Biochemist: The target is the flagellar secretion chaperone FliS from Borreliaceae: MIAKENIYKQTQINTSNPLSILIMLYDKAIQDLKVAKELIQDGNWQNGIKANEKIFHAQEIITELMSTLNFEQGGNISTNLLSIYSFLNKELENVLLKKEIHKIDNVIKQLQILNLAWKKLGKKENNITHNKLGINIVS

The starting antibody Fv is: VH: QVQLVQSGAEVKKPGASVKVSCKAFGYSLSGYLIHWVRQAPGQGLEWVGWIDIDDGNTNYAQKFQGRVTMTRDTSISTAYMELSRLRSDDTAVYYCARSFFPFSAFRIWGQGTMVTVSS VL: DIQMTQSPSSVSASVGDRVTIACRASESINLRLNWYQQRPGKAPQLLIYAAFMLQSGVPSRFSGSGSGTDFTLTINSLQPEDFATYYCQQNTNGIATFGGGTKLEIK

Predicted structure:
């Protein structure tokens, strides 16, 4: 938890591969949601508080993914990703406010599908620019 | 409910230092940043800097480099901002605010601390 | 640093009016634009993040739009509690800057 936040916070001054940073953010959000799901299943009241914090952390990561979108370069990809990210954050809001816990699984699944697509794209392209993908993760 | 509670108003003379505290209640500050923002009377908001609560790393606005020091004590969920070599135009309300990433919105704000610098 | 230009600096309006506040960044910030509301004598409070996302508990009469350099905050059907000062803010590169503020006054 703490180590993943430190890595991302340091990228504000780091110029490392934007696609690898993107994949790391997805992995972190997915991991947070999996932990939240396990904490909820345990039924402990303290674990319920910790689960909400994990869901909030995942929402912050998704918000960052949303905030980096570049519509000038990304076209339809950026528009589609904006729709997806907005939907996922609203679904997690419903988990927090309405206790619709089953939605965590759907959010995890959608993030996993996107993460796999990014990983496959990274294997095919040595010099992918984040602007062409409609993503601008700047240091 | 998470709440940031700041130390009380301060009156200082030019050349002195002031240290403002910001204590979190409800949840710890672990995993978050604390930003400091000031507002001179009748003026807008001015960002001073942030501190990463976990590792103590800081980033200060250029205007405050060399005069501001931000610290934290994780054992009591408290962040501090110290401003040295005070002058009259440092008179302002100083707010702390919490964010998750350096790029994240400031979702939770303290009530503000009035610092008055007068001779 | 990225400069944030906010207009108008003040606006006079009546309850029920529609008000639009503009914010311009000196360079592209994508969607990294936040809006804060500050009622007299109170701390600022987050209103909108990521240019268009309403913070939890914010009424739906508030909306944000824009991307890149030009952003807009819209208040539909102004209410008495909306008379406040509004600030836009960017935090790209871990350096935050605020717009100059827009004071919304009752007519």
């Amino acid at each position: 938890m703490i180590a993943k936040e430190n890595i991302y916070k340091q990228t504000q001054i780091n110029t490392s591969n934007p696609l690898s940073i993107l994949i790391m953010l997805y992995d972190k959000a997915i991991q947070d949601l999996k932990v939240a799901k396990e904490l909820i299943q345990d039924g402990n009241w303290q674990n319920g508080i910790k689960a909400n914090e994990k869901i909030f952390h995942a929402q912050e990561i998704i918000t960052e993914l949303m905030s980096t979108l570049n519509f000038e370069q990304g076209g339809n990809i950026s528009t589609n990703l904006l729709s997806i990210y907005s939907f996922l954050n609203k679904e997690l809001e419903n988990v927090l406010l309405k206790k619709e816990i089953h939605k965590i699984d759907n959010v995890i699944k959608q993030l996993q599908i996107l993460n796999l697509a990014w990983k496959k794209l990274g294997k095919k392209e040595n010099n992918i620019t984040h602007n062409k993908l409609g993503i601008n993760i700047v240091s | 409910q998470v709440q940031l509670v700041q130390s009380g108003a301060e009156v200082k003379k030019p050349g002195a230092s002031v240290k403002v505290s910001c204590k979190a209640f409800g949840y710890s500050l672990s995993g978050y940043l604390i930003h400091w923002v000031r507002q001179a009377p009748g003026q807008g908001l001015e960002w001073v800097g942030w501190i990463d609560i976990d590792d103590g790393n800081t980033n200060y606005a250029q205007k405050f480099q060399g005069r501001v020091t931000m610290t934290r004590d994780t054992s009591i969920s408290t962040a501090y901002m110290e401003l040295s070599r005070l002058r009259s135009d440092d008179t302002a309300v100083y707010y702390c605010a919490r964010s998750f990433f350096p790029f994240s919105a400031f979702r939770i704000w303290g009530q503000g601390t009035m610092v008055t610098v007068s001779s | 640093d990225i400069q944030m230009t906010q207009s108008p600096s003040s606006v006079s309006a009546s309850v029920g009016d529609r008000v639009t506040i503009a914010c311009r960044a000196s360079e592209s910030i994508n969607l990294r634009l936040n809006w804060y509301q500050q009622r007299p004598g109170k701390a600022p409070q987050l209103l909108i993040y990521a240019a268009f996302m309403l913070q939890s508990g914010v009424p739906s009469r508030f909306s944000g739009s824009g991307s890149g350099t030009d952003f807009t905050l819209t208040i539909n059907s102004l209410q008495p509690e909306d008379f406040a000062t509004y600030y836009c803010q960017q935090n790209t590169n871990g350096i935050a800057t605020f717009g100059g503020g827009t004071k919304l006054e009752i007519k």

Structural biologist: Every structure and binding effect here comes from prediction, not measurement.

Biochemist: Numbering each chain sequentially, the first mutant has heavy-chain F to E at position 101 and F to T at position 103. What happens?

Structural biologist: Both rings lie against target Y8 and E64, and heavy-chain F101 also meets target E60 and I61. The mutant ranks far worse than the start and cannot be placed reliably. A carboxylate near the target's glutamates is probably unwelcome, though the mutations cannot be judged separately.

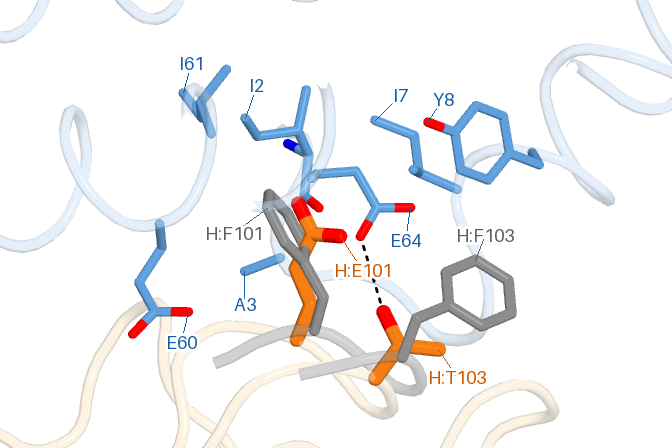
Heavy-chain F to E at position 101 and F to T at position 103, with old side chains gray, new ones orange, and target residues including Y8 and E64 blue. Dashes in these pictures mark polar contacts in a single prediction; the text goes by what most predictions agree on, which may be fewer bonds.

Biochemist: What about heavy-chain F to L at position 101 alone?

Structural biologist: This replaces the ring touching target Y8, E60, I61 and E64, and it underperforms badly in silico. The binding mode becomes uncertain, suggesting that in this version of the loop a smaller hydrophobic group is insufficient.

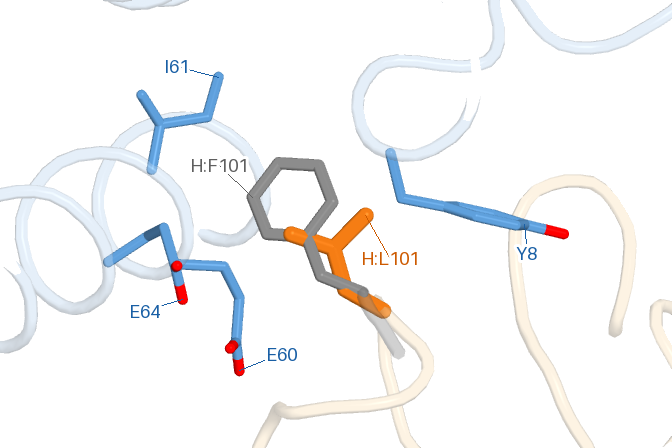
Heavy-chain F to L at position 101, beside target Y8, E60, I61 and E64.

Biochemist: And heavy-chain F to Y at position 100 with P to A at position 102?

Structural biologist: The phenylalanine rests against target H57 and E60, while the proline has no lasting contact. The pair ranks higher and becomes the incumbent. Tyrosine keeps those partners, alanine makes no consistent contact, and light-chain A50 now meets target M66. Either the added hydroxyl or a freer CDR-H3 backbone could be responsible.

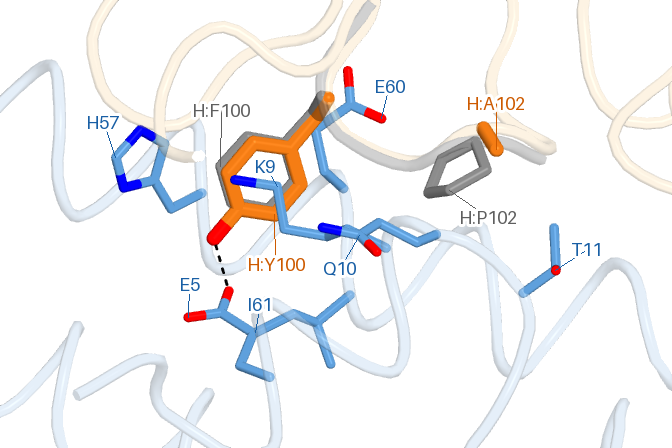
Heavy-chain F to Y at position 100 and P to A at position 102, near target K9, H57 and E60.

Biochemist: From there, what of heavy-chain Y to D at position 100 with light-chain M to D at position 53?

Structural biologist: The tyrosine contacts target H57 and E60, and the CDR-L2 methionine contacts target M66 and S86. The combination is predicted to be strongly deleterious, with no dependable docking. Both mutations trade packing surface for charge, and either might do the damage.

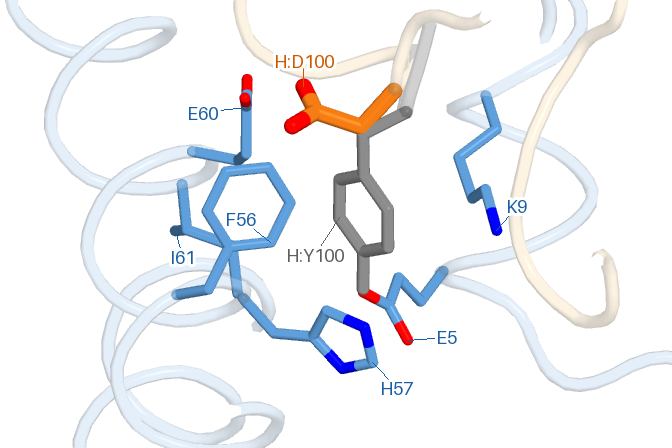
Heavy-chain Y to D at position 100, overlaid on the earlier pose near target H57 and E60.

Biochemist: How does heavy-chain F to S at position 103 fare?

Structural biologist: In the incumbent, that ring leans on target T11. Serine outperforms it in silico and is carried forward. It hydrogen bonds to target Q12 and E64, while heavy-chain Y32 gains a hydrogen bond to target E53. A small hydroxyl-bearing residue seems to suit this polar spot better than a bulky ring.

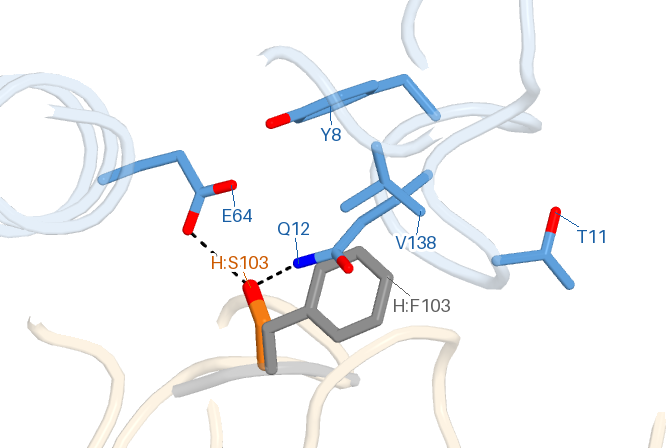
Heavy-chain F to S at position 103, with target T11, Q12 and E64.

Biochemist: What does heavy-chain F to L at position 101 do in this background?

Structural biologist: The ring now touches target Y8, K9, E60, I61 and E64. This time the mutation is predicted to be neutral, and the incumbent keeps phenylalanine. Leucine retains target Y8, K9 and E64. Among other shifts, heavy-chain D54 forms a salt bridge with target K9 and heavy-chain Y100 hydrogen bonds to target Y8, while heavy-chain A102 leaves target Q10. The remodelled loop apparently depends less on this ring, so a mutation's cost can change with its neighbours.

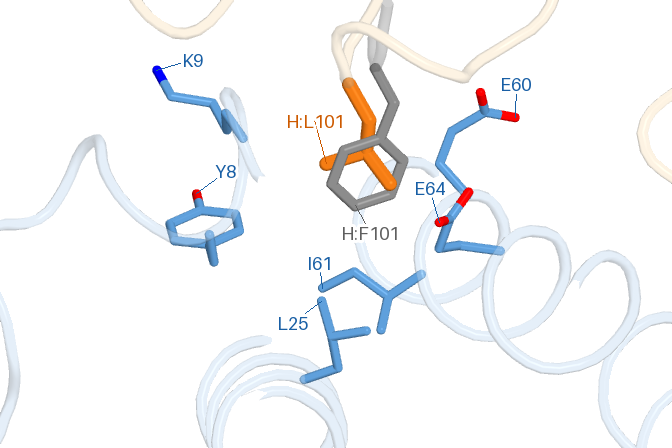
Heavy-chain F to L at position 101, among target Y8, K9, I61 and E64.

Biochemist: What about light-chain N to R at position 30?

Structural biologist: This CDR-L1 asparagine hydrogen bonds to the backbone of target T68 and sits against target T68 and L69. The mutant ranks about level and is not kept. Arginine preserves that bond and reaches target N136, but gives up target L69, which looks like an even exchange.

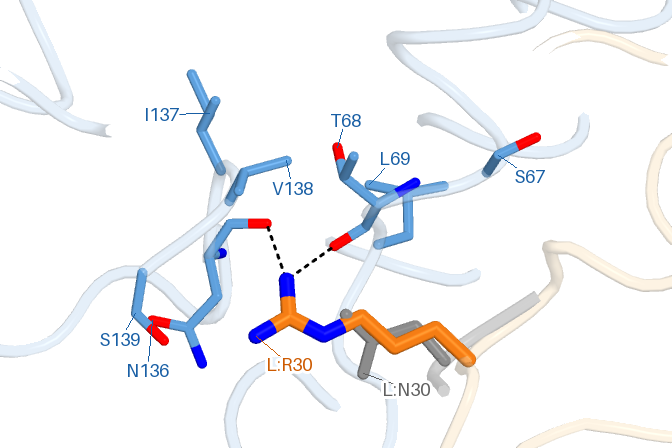
Light-chain N to R at position 30, near target T68, L69 and N136.

Biochemist: And heavy-chain Y to R at position 100 with F to G at position 101?

Structural biologist: Together these rings cover target Y8, K9, H57, E60, I61 and E64. The mutant ranks far lower, and its placement is unreliable. Removing both probably strips away central packing, and glycine may also loosen the loop.

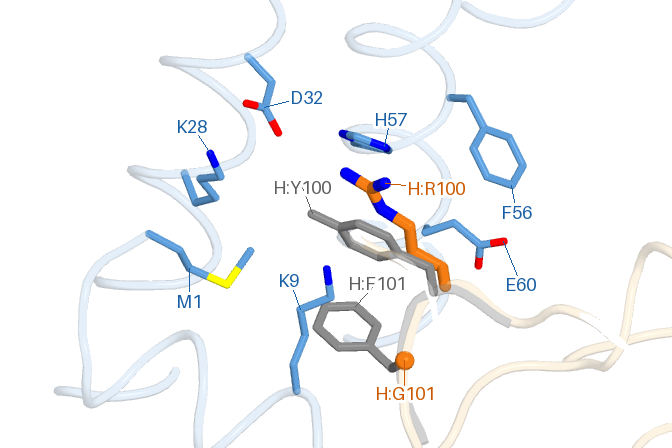
Heavy-chain Y to R at position 100 and F to G at position 101, overlaid on the earlier pose near target K9, H57 and E60.

Biochemist: What if heavy-chain Y to R at position 100 comes alone?

Structural biologist: The tyrosine nestles against target K9, H57 and E60. Even alone, the mutation is predicted to be severely deleterious, leaving no trustworthy pose. Although arginine could in principle pair with target E60, the site appears to prefer an aromatic ring.

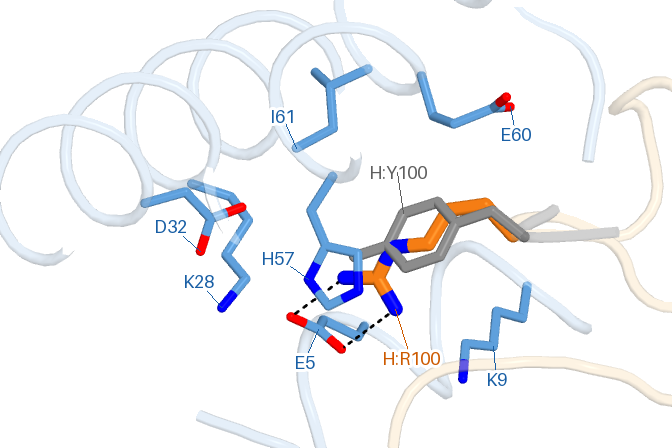
Heavy-chain Y to R at position 100, with target K9, H57 and E60.

Biochemist: How about heavy-chain Y to I at position 32 with light-chain R to A at position 32?

Structural biologist: The CDR-H1 tyrosine hydrogen bonds to target E53 and H57 and lies against target F56. The CDR-L1 arginine makes a salt bridge with target E64, hydrogen bonds to target Q12 and touches target S67. The mutant underperforms heavily in silico. Neither replacement holds a contact, and gains elsewhere, including a salt bridge from heavy-chain D52 to target K9, do not compensate. The shorter, nonpolar side chains presumably lack the necessary reach and bonding groups, but their shares of the loss are unknown.

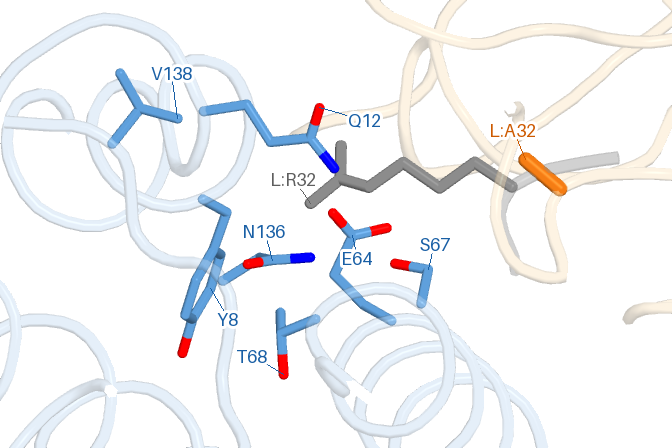
Light-chain R to A at position 32, beside target Q12, E64 and S67.

Biochemist: What comes of heavy-chain A to P at position 105?

Structural biologist: That CDR-H3 alanine has no persistent target contact. Proline is predicted to be beneficial and joins the incumbent. It only grazes target E60 and T63, so contacts hardly explain the gain. Its restricted backbone may help hold the loop in a suitable shape.

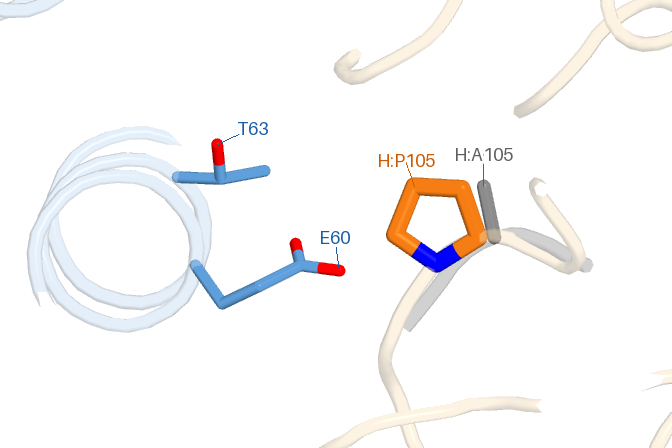
Heavy-chain A to P at position 105, near target E60 and T63.

Biochemist: And heavy-chain Y to L at position 27?

Structural biologist: This CDR-H1 tyrosine just brushes target E53. The ranking is essentially unchanged, so the incumbent stands. Leucine makes no regular contact, and there was probably little to lose.

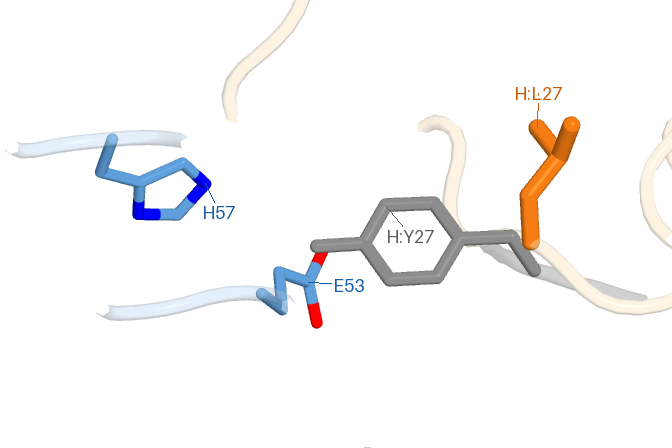
Heavy-chain Y to L at position 27, with target E53 and H57.

Biochemist: What about light-chain Y to N at position 49?

Structural biologist: Although it belongs to the framework, this tyrosine presses against target T63. The mutant ranks worse. Asparagine scarcely reaches that threonine, suggesting that the ring's size supplies useful packing.

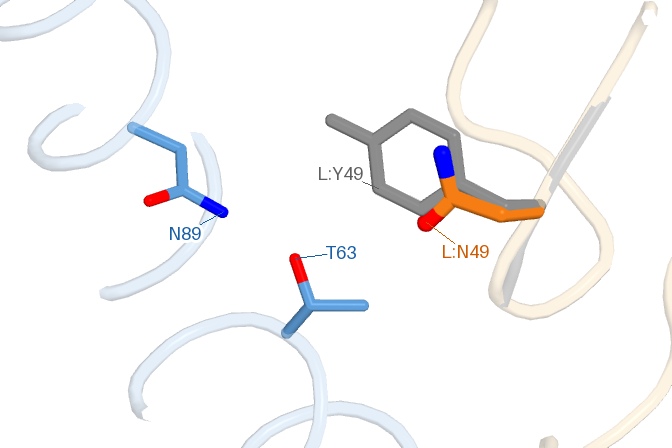
Light-chain Y to N at position 49, near target T63 and N89.

Biochemist: And heavy-chain Y to N at position 100 with light-chain Y to R at position 49?

Structural biologist: The heavy-chain ring meets target K9, H57 and E60, and the light-chain ring meets target T63. This mutant ranks far below the incumbent and yields no convincing complex. That fits a preference for rings at both sites, without isolating either.

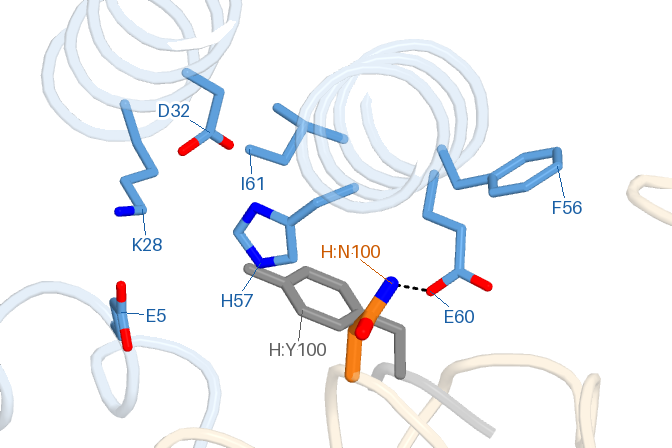
Heavy-chain Y to N at position 100, beside target F56, H57 and E60.

Biochemist: How does light-chain T to H at position 92 compare?

Structural biologist: The CDR-L3 threonine makes only glancing contact with target Q12. Histidine is predicted to be neutral and is not adopted. Its contact is just as marginal, although light-chain R32 gains a hydrogen bond to target Q12. This side chain seems peripheral.

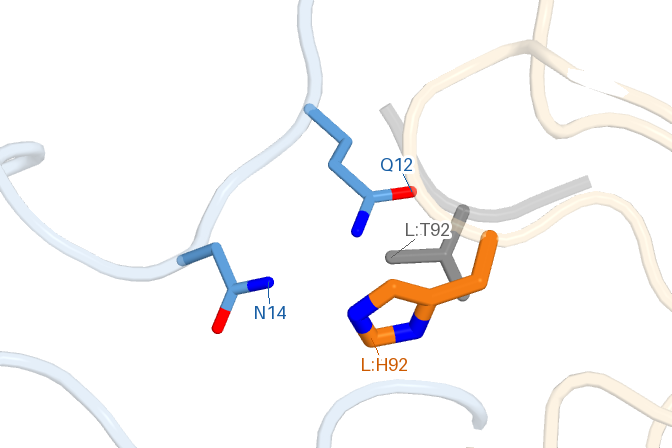
Light-chain T to H at position 92, with target Q12 and N14.

Biochemist: What about heavy-chain N to D at position 57?

Structural biologist: This CDR-H2 asparagine hydrogen bonds to target Q10. The mutant underperforms in silico. The new aspartate forms a salt bridge with target K9, as do heavy-chain D52 and D55. However, heavy-chain W50 loses its packing against target Q10, heavy-chain D52 its hydrogen bond to that glutamine, and heavy-chain G31 its backbone bond to target K9. The extra charge may redirect the lysine at the expense of a better network.

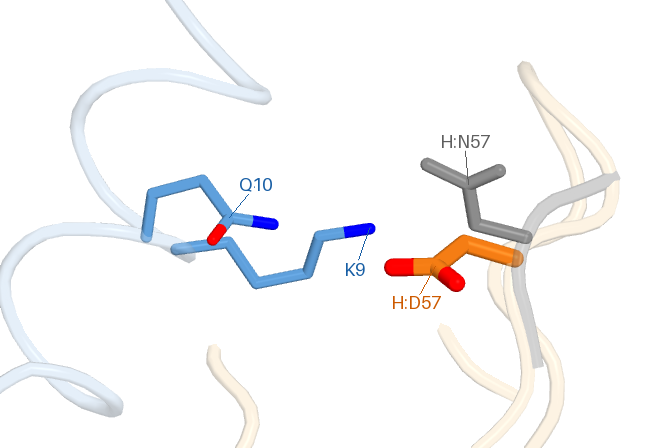
Heavy-chain N to D at position 57, near target K9 and Q10.

Biochemist: Which design ranks best overall?

Structural biologist: The one combining heavy-chain F to Y at position 100, P to A at position 102, F to S at position 103 and A to P at position 105, all in CDR-H3. It ranks far better than the start, and its interface is predicted with confidence.

Its sequence is: VH: QVQLVQSGAEVKKPGASVKVSCKAFGYSLSGYLIHWVRQAPGQGLEWVGWIDIDDGNTNYAQKFQGRVTMTRDTSISTAYMELSRLRSDDTAVYYCARSYFASSPFRIWGQGTMVTVSS VL: DIQMTQSPSSVSASVGDRVTIACRASESINLRLNWYQQRPGKAPQLLIYAAFMLQSGVPSRFSGSGSGTDFTLTINSLQPEDFATYYCQQNTNGIATFGGGTKLEIK

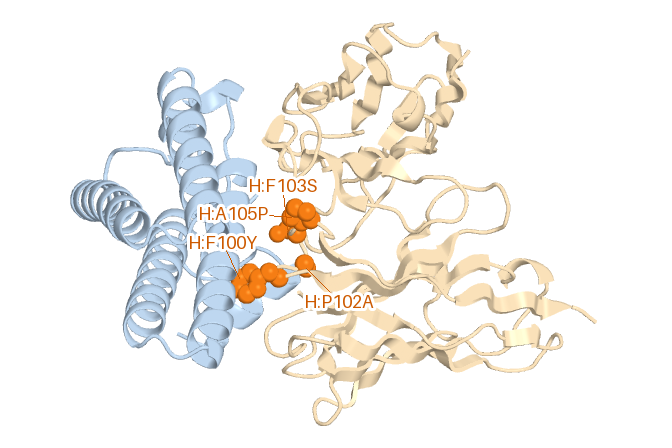
The whole final complex, with the target pale blue, the binder pale orange and side chains that differ from the start as orange spheres.

Biochemist: So what does this target want from a binder?

Structural biologist: The predictions favor an aromatic ring at heavy-chain position 100, against target K9, H57 and E60, and a hydrophobic neighbour at 101, against target Y8 and E64. Phenylalanine is the safer choice there, since leucine is tolerated only in the remodelled loop. They also favor a small hydrogen bonding residue, serine, at heavy-chain position 103 and proline at 105.

Around that loop, they favor keeping light-chain Y49 against target T63 and a neutral amide at heavy-chain position 57 for target Q10. Heavy-chain Y32 and light-chain R32, facing target H57 and E64 respectively, are worth retaining, though they are only assessed together. Light-chain L31, F52 and M53 cover the hydrophobic patch around target M66, F71 and L82 in the model, but no mutant isolates their roles.

The predictions argue against charged or small polar replacements for the rings at heavy-chain positions 100 and 101, and against gaining salt bridges to target K9 at the cost of the hydrogen bonds around target Q10.